Mutational analysis of an antibody Fv against a GspE N-terminal domain-containing protein

The starting design is an antibody Fv that sits with loops from both chains against its target, a Methylobacterium type II secretion system protein GspE N-terminal domain-containing protein. All structures and binding outcomes are computed, with no experimental support.

Target sequence: MATDRTINVLLRQGLLSQGDVDAVSDAIIATPSSRLVPVGAAHTLNLTRFLRTHAFVGKTLRDPDASLTLKKAALNKVILMAQLEVR

Starting design: VH: QVQLQQSGPRLVRPSQTLSLTCAISGDSVNSKNVAWSWIRQSPSRGLEWLGRTYYYRKWRNDYAVSVKSRITVNPDTSRNQFTLQLNSVTPEDTALYYCARGRSWLFGGETYFDYWGQGTLVTVSS VL: QSALTQPASVSGSPGQSITISCTGTSSDVEDLDGVSWYQQHPDKAPKVLLYELNKRPSGVSSRFSGSKSGNTASLTISGLQAEDQADYHCSSLTNSNVIVFGGGTKLTVL

Folding the sequences together gives this model.
């Protein structure tokens, strides 16, 4: 019931703005060693858990030859499915 | 093969800065997908990770919360080494200090330490 | 007081199997798939035995294996040998991006 707190759901509920969502992939790429990424004012993405369920995206991010554009595109394909924790 | 050779003073007075150097052979300090860490060991605290430096598009650092206000880890690409500076030491910083290479930590990856220096016992005493 | 708890000591006889536990003590270390294990003989640097819970680097004996249940990771040493007498440390990356080690376990081979 209340265990699925995805970015998509929070966006539809107005608890996140589109600006918050647009910034998430850039934040992930900018902080490559981070395990927790802030999303909006009140939420956090656990990057390790998120990428465990999206192994191809994790592989793309860790590829030293992949461009930032490719990494961002890969993240953006799945980011709305990311489940967040309350901060 | 990768080897890590440590150097630095073994006795430091309280309030001074502890400085250690780790020289790298068989790898480069700016190699992709590795990070260079300092870890210390004492009877009372066991193994304690202090911090790391690594190159990902620019030089970056991560530090343990317990020492974040006092620690600096710097790379030196011209000498292929990295250093530890720990400011304002007290006797509780007495420990065996190791440098180590870490692997596979970026973007939610896991990390482990596959090469370690020989260790340097540093005593902080007045 | 580490976020990972290990027993202070364990013992076994040659040929036995023994298990060393590593228990997460906070929500900061509840995901143990990234646990690594290190063997340390006296006066030597630690040596990695396992990483990512149960993967062995080249050259590490298949007598060493890893597993987890709940918030506890376990190192199992089968066919115990005298040279296995050492300290054993577990390690994990925390949710706060800090690497932590357990307190260490001294293994005595009787």
């Amino acid at each position: 019931m209340a265990t699925d707190r995805t970015i998509n759901v929070l966006l539809r509920q107005g608890l996140l703005s589109q600006g918050d969502v647009d910034a998430v992939s850039d934040a992930i790429i900018a902080t490559p060693s981070s395990r927790l990424v802030p999303v909006g004012a009140a939420h956090t993405l656990n990057l390790t858990r998120f990428l465990r369920t999206h192994a191809f995206v994790g592989k793309t991010l860790r590829d030293p030859d992949a461009s930032l554009t490719l990494k961002k595109a890969a993240l953006n394909k799945v980011i709305l499915m990311a489940q967040l924790e309350v901060r | 093969q990768v080897q890590l050779q440590q150097s630095g003073p073994r006795l430091v007075r309280p309030s001074q800065t502890l400085s250690l150097t780790c020289a790298i052979s068989g790898d480069s300090v700016n190699s992709k997908n590795v990070a260079w860490s300092w870890i210390r060991q004492s009877p009372s605290r066991g193994l304690e990770w202090l911090g790391r430096t690594y190159y990902y598009r620019k030089w970056r650092n991560d530090y343990a919360v317990s020492v974040k206000s006092r620690i600096t880890v710097n790379p030196d690409t011209s000498r292929n080494q990295f250093t530890l500076q720990l400011n304002s030491v007290t006797p509780e910083d007495t420990a065996l200090y190791y440098c180590a290479r870490g692997r596979s930590w970026l973007f939610g990856g896991e990390t482990y330490f596959d090469y370690w220096g020989q260790g340097t016992l540093v005593t902080v005493s007045s | 007081q580490s976020a990972l708890t290990q027993p202070a000591s364990v013992s076994g006889s040659p040929g036995q199997s023994i298990t060393i536990s590593c228990t997460g003590t906070s929500s900061d270390v509840e995901d143990l798939d990234g646990v690594s294990w290190y063997q340390q003989h006296p006066d030597k640097a630690p040596k990695v035995l396992l990483y990512e819970l149960n993967k062995r680097p080249s050259g590490v004996s298949s007598r060493f294996s890893g597993s987890k249940s709940g918030n506890t990771a376990s190192l199992t040493i089968s066919g115990l040998q005298a040279e296995d007498q050492a300290d054993y440390h577990c390690s994990s990356l925390t949710n706060s991006n800090v690497i932590v080690f357990g307190g260490g376990t001294k293994l005595t081979v009787l």

Numbering is sequential along each chain. Heavy-chain Phe107 in CDR-H3 lies against target Ile28, Pro32, Leu51, Leu61 and Arg62, while heavy-chain Tyr56 hydrogen-bonds to target Lys71. Light-chain Asp31 forms a salt bridge with target Arg52, and CDR-L3 meets target Ser33 through Leu36. Each design is compared with its parent, the best design so far.

Design 1. Heavy-chain G108E replaces a CDR-H3 glycine that grazes target Thr48 and Arg62. In predicted binding, it is a step backward from the parent and is dropped. No reliable pose emerges; glutamate may not fit so close to the target.

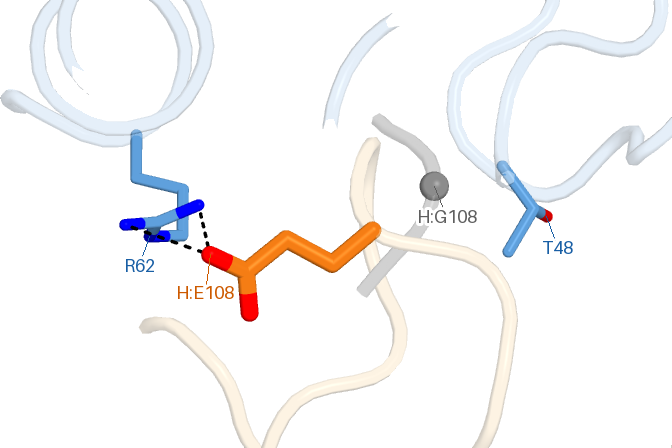
Heavy-chain G108E, with the old residue gray, the new one orange, and target Thr48 and Arg62 blue. In every panel, a dashed line is a polar contact in that particular model; only those that persist from model to model count as bonds in the text.

Design 2. Heavy-chain Y56M and R57S accompany light-chain L93F. The tyrosine hydrogen-bonds to target Lys71 and the leucine backbone to target Arg35; the arginine has no lasting contact. The modelled interface is plausibly much less stable, and the parent stays. The pose is uncertain, and no single mutation can be blamed.

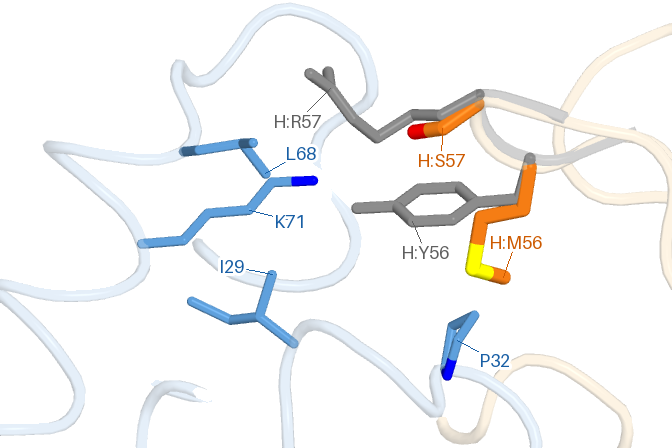
Heavy-chain Y56M and R57S, overlaid on the parent's pose, with target Ile29, Pro32, Leu68 and Lys71.

Design 3. Heavy-chain R57N changes that unengaged CDR-H2 arginine alone. The predicted interaction is essentially unaffected, so the parent is retained. Asparagine also finds no steady partner, which probably explains the tolerance.

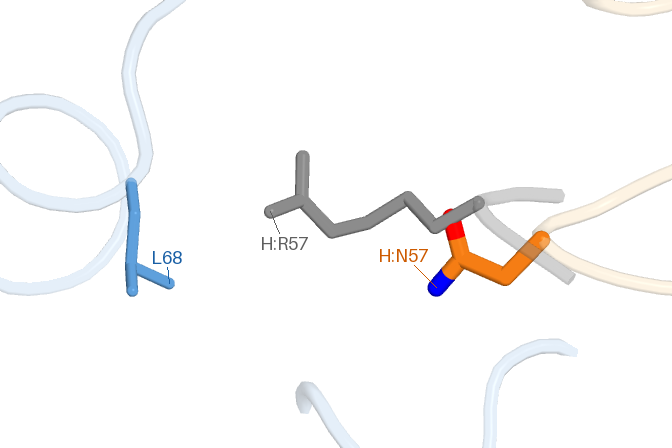
Heavy-chain R57N with target Leu68.

Design 4. Heavy-chain R57Y, L106W and F107P replace the same arginine, a leucine brushing target Arg62, and the phenylalanine on the target's hydrophobic patch. Predicted binding gets worse, and the set is discarded. The Fv cannot be placed reliably; losing the phenyl ring is one possible cause.

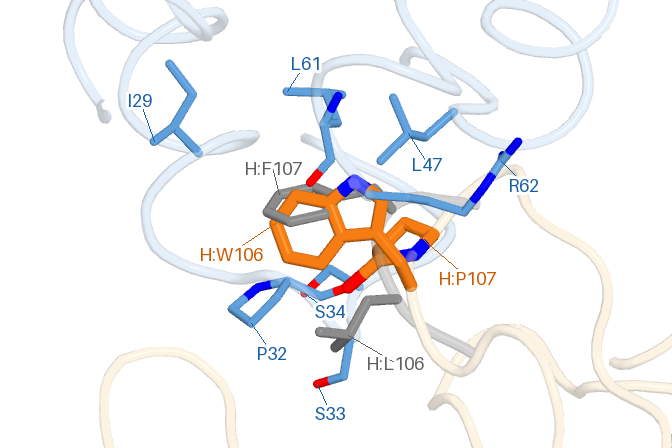
Heavy-chain F107P and L106W with target Ile29, Pro32, Ser33, Ser34, Leu47, Leu61 and Arg62.

Design 5. Light-chain L93H alters the CDR-L3 leucine whose backbone hydrogen-bonds to target Arg35. It is a predicted improvement and becomes the parent. Histidine rests against that arginine in place of the hydrogen bond, and its flat, polar ring may suit the guanidinium group.

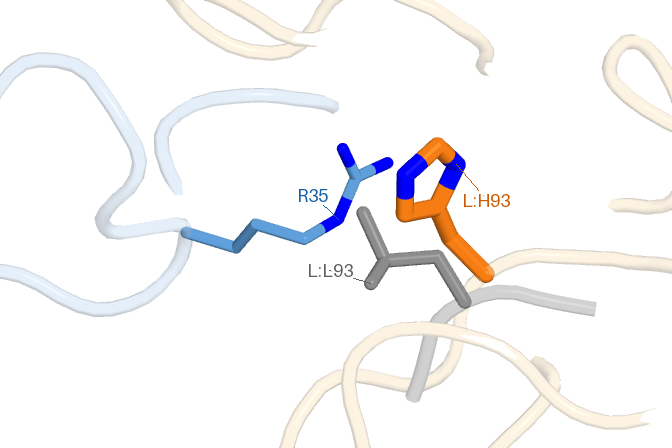
Light-chain L93H with target Arg35.

Design 6. Heavy-chain G108Q joins light-chain D33W and N95Q. The glycine skims target Arg35, Leu47, Thr48 and Arg62, the aspartate grazes target Arg52, and the asparagine contacts target Leu36. The computed interface is plausibly far less stable, and the parent stands. No dependable pose results, though crowding at the glycine site would agree with design 1.

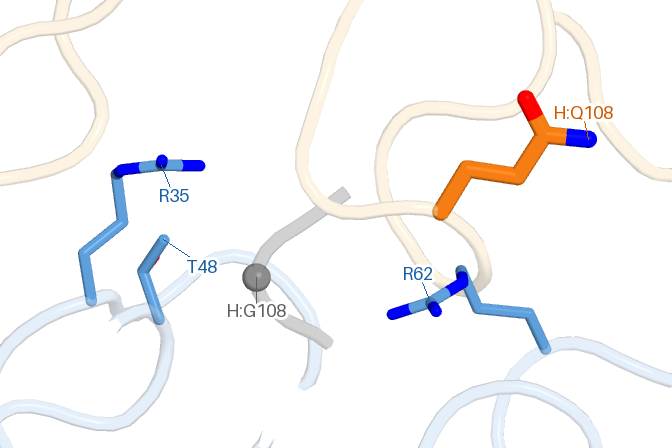
Heavy-chain G108Q, overlaid on the parent's pose, with target Arg35, Thr48 and Arg62.

Design 7. Heavy-chain R57N and E110D accompany light-chain E30G. The arginine brushes target Leu68, heavy-chain Glu110 pairs with target Arg35, and light-chain Glu30 has no steady partner. The predicted interaction benefits, and all three carry forward. The new aspartate bridges target Arg35 and Arg52, a plausible but unisolated source of the gain, while light-chain Asn95 loosens from target Leu36.

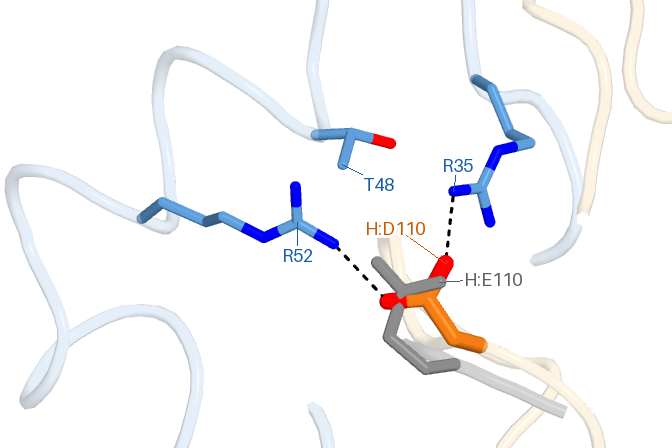
Heavy-chain E110D with target Arg35, Thr48 and Arg52.

Design 8. Heavy-chain R52L and G102I join light-chain N95L. The arginine grazes target Ser33, the glycine is unengaged, and the asparagine skims target Arg35, Leu36 and Asn46. Modelled binding gets better, giving a new parent. Of the new residues, only light-chain Leu95 makes steady contact, against target Leu36. Heavy-chain Trp105 also gains target Ser33, while heavy-chain Asp110 loses its bridge to target Arg35. Added packing may outweigh the lost polar contacts.

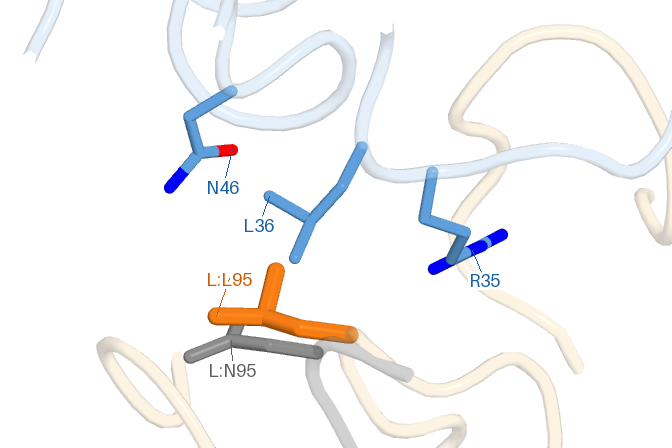
Light-chain N95L with target Arg35, Leu36 and Asn46.

Design 9. Heavy-chain L106I reshapes a side chain lying against target Pro32 and Ser33. In predicted binding, it is neither a gain nor a loss, and is not adopted. Isoleucine keeps only the proline contact, suggesting that the serine contact matters little.

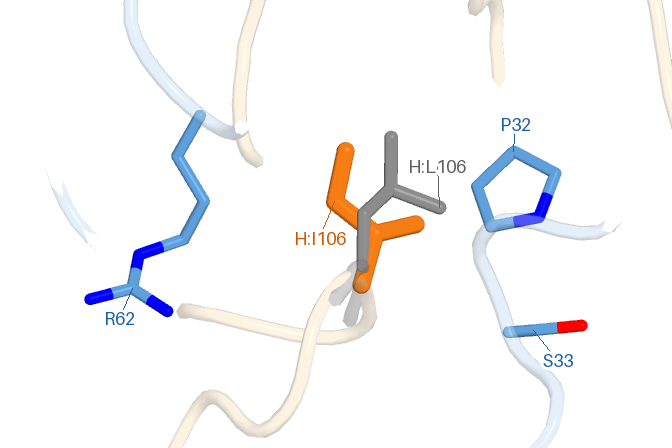
Heavy-chain L106I with target Pro32, Ser33 and Arg62.

Design 10. Heavy-chain N33D and Y56F accompany light-chain L95D. The old residues contact target Pro64, Pro32 and Leu36, respectively, and the tyrosine hydrogen-bonds to target Lys71. The modelled interface is plausibly much less stable, so the parent remains. The pose is unresolved; removing the hydroxyl or placing a charge beside target Leu36 could each contribute.

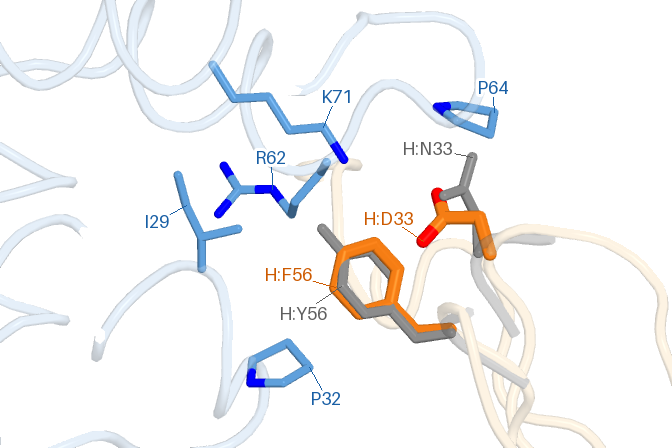
Heavy-chain Y56F and N33D, overlaid on the parent's pose, with target Ile29, Pro32, Arg62, Pro64 and Lys71.

Design 11. Heavy-chain Y56R changes only the tyrosine touching target Pro32 and Lys71. The predicted interaction suffers greatly, and the mutation is rejected. Arginine hydrogen-bonds to the backbone of target Leu61 and Arg62, but gives up the proline contact and probably repels the nearby lysine.

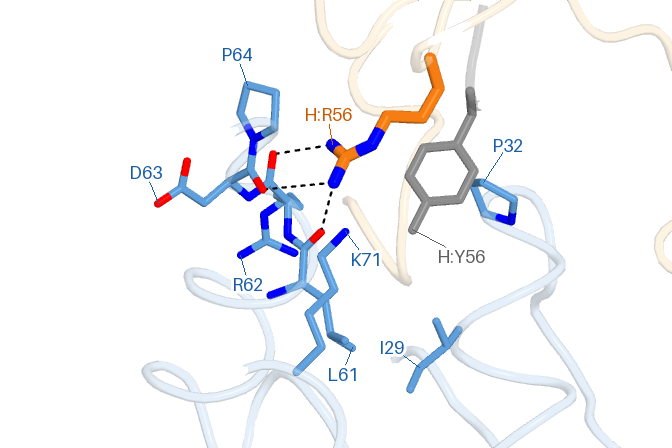
Heavy-chain Y56R with target Ile29, Pro32, Leu61, Arg62, Asp63, Pro64 and Lys71.

Design 12. Heavy-chain N33D and T111S join light-chain L95T. The asparagine contacts target Pro64, the threonine brushes target Arg35, and the leucine meets target Leu36. Predicted binding gets better, and this design becomes the parent. Heavy-chain Ser111 and the backbones of heavy-chain Ser104 and Trp105 now hydrogen-bond to target Arg35. Light-chain Thr95 keeps target Leu36, and heavy-chain Asp33 merely grazes target Arg62. The new hydrogen bonds may explain the gain, although no mutation is isolated.

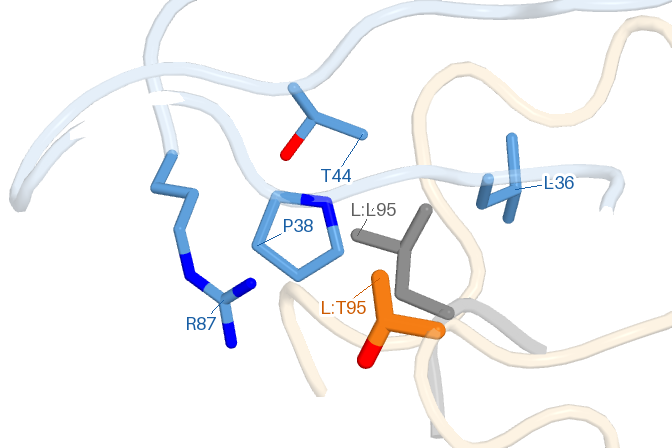
Light-chain L95T, with the previous binder overlaid on the new pose, and target Leu36, Pro38, Thr44 and Arg87.

Design 13. Light-chain T95S removes a methyl group from the residue against target Leu36. In computed binding, it is a step backward, and threonine stays. Serine preserves the contact, but heavy-chain Tyr54 and Tyr56 lose hydrogen bonds to the target backbone. The extra bulk may help seat the Fv.

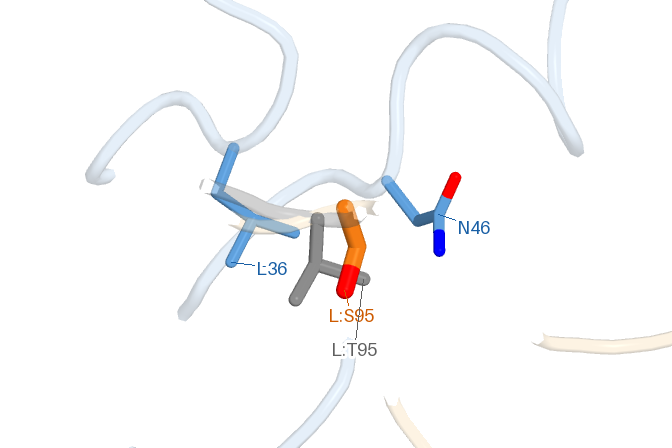
Light-chain T95S, with the parent overlaid on the new pose, and target Leu36 and Asn46.

Design 14. Light-chain V29D replaces a CDR-L1 valine in slight contact with target Leu36. The modelled interface is plausibly less stable, and valine is kept. Aspartate finds no steady partner, the pose shifts, and the same tyrosine hydrogen bonds disappear. Valine may support the loop's shape.

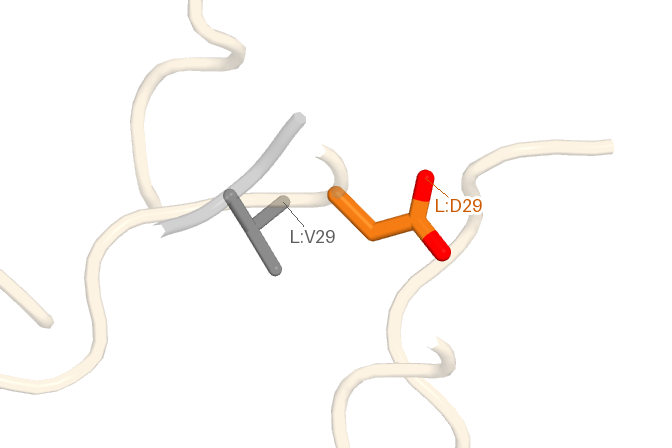
Light-chain V29D, with the parent overlaid on the new pose and no target residue near enough to draw.

Design 15. Heavy-chain W105D replaces a tryptophan that lies against target Ser33 and Arg35 and hydrogen-bonds to the latter through its backbone. The predicted interaction suffers severely, leaving the parent in place. No reliable pose is found; a negative charge apparently cannot substitute for the broad ring.

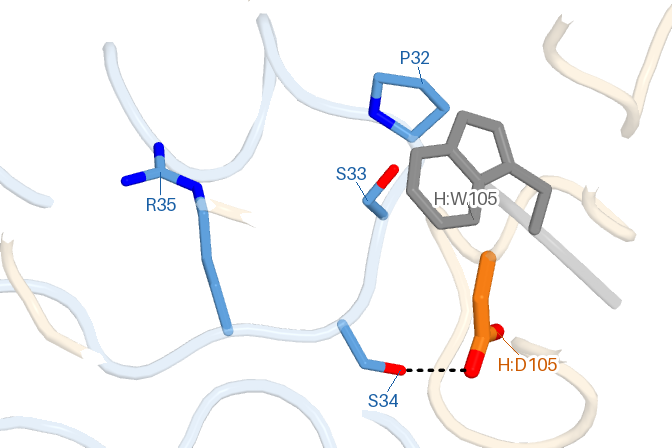
Heavy-chain W105D with target Pro32, Ser33, Ser34 and Arg35.

Design 16. Heavy-chain G109Q accompanies light-chain D28R and D31N. The glycine backbone hydrogen-bonds to target Arg35, light-chain Asp28 grazes target Leu36, and light-chain Asp31 pairs with target Arg49 near target Glu85. Predicted binding gets much worse, and none is kept. Glutamine retains the backbone bond and reaches target Arg62, but the pose shifts and the salt bridge vanishes. Reduced negative charge facing a basic surface may contribute.

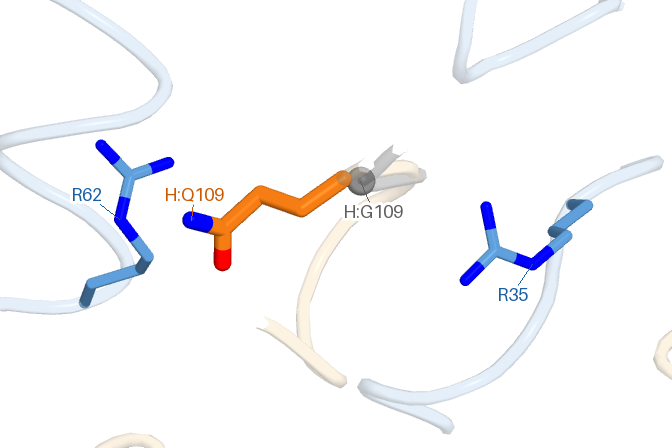
Heavy-chain G109Q with target Arg35 and Arg62.

Design 17. Heavy-chain F107P joins light-chain H93Y and T95N. The phenylalanine contacts target Ile28, Ile29, Pro32, Leu61 and Arg62; the histidine and threonine meet target Arg35 and Leu36, respectively. In predicted binding, this is a large step backward and is discarded. Both light-chain contacts persist, but proline covers less of the hydrophobic patch and misses both isoleucines, a likely though unisolated cause.

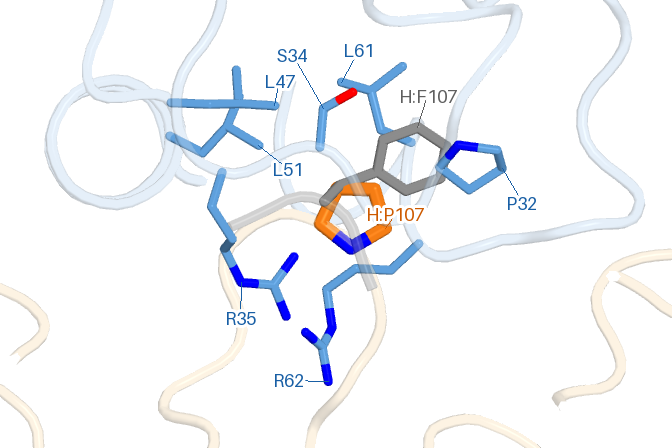
Heavy-chain F107P with target Pro32, Ser34, Arg35, Leu47, Leu51, Leu61 and Arg62.

Design 12 is the best overall, with a confidently modelled interface and far better predicted binding than the start. It carries heavy-chain N33D, R52L, R57N, G102I, E110D and T111S, and light-chain E30G, L93H and N95T.

Final design: VH: QVQLQQSGPRLVRPSQTLSLTCAISGDSVNSKDVAWSWIRQSPSRGLEWLGLTYYYNKWRNDYAVSVKSRITVNPDTSRNQFTLQLNSVTPEDTALYYCARIRSWLFGGDSYFDYWGQGTLVTVSS VL: QSALTQPASVSGSPGQSITISCTGTSSDVGDLDGVSWYQQHPDKAPKVLLYELNKRPSGVSSRFSGSKSGNTASLTISGLQAEDQADYHCSSHTTSNVIVFGGGTKLTVL

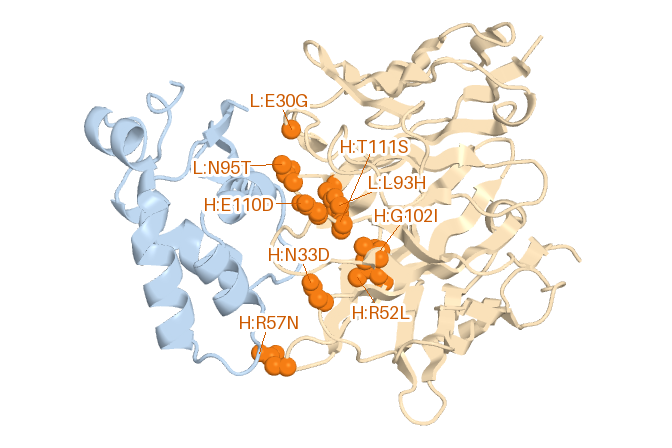
The final complex, with the target pale blue, the binder pale orange, and side chains differing from the start as orange spheres.

The predictions favor an interface carried by heavy-chain aromatics: Phe107 on the hydrophobic patch, Trp105 against target Ser33 and Arg35, and Tyr56 reaching target Pro32 and Lys71. Target Arg35 appears to suit backbone hydrogen bonds, a small hydroxyl at heavy-chain 111 and histidine at light-chain 93. Acidic residues, including light-chain Asp31 and heavy-chain Asp110, complement target Arg49 and Arg52, while threonine or leucine at light-chain 95 suits target Leu36. The models favor keeping heavy-chain Gly108 and light-chain Val29, and disfavor removing the central rings, placing positive charge beside target Lys71 or, less certainly, stripping the acidic partners of the target's arginines.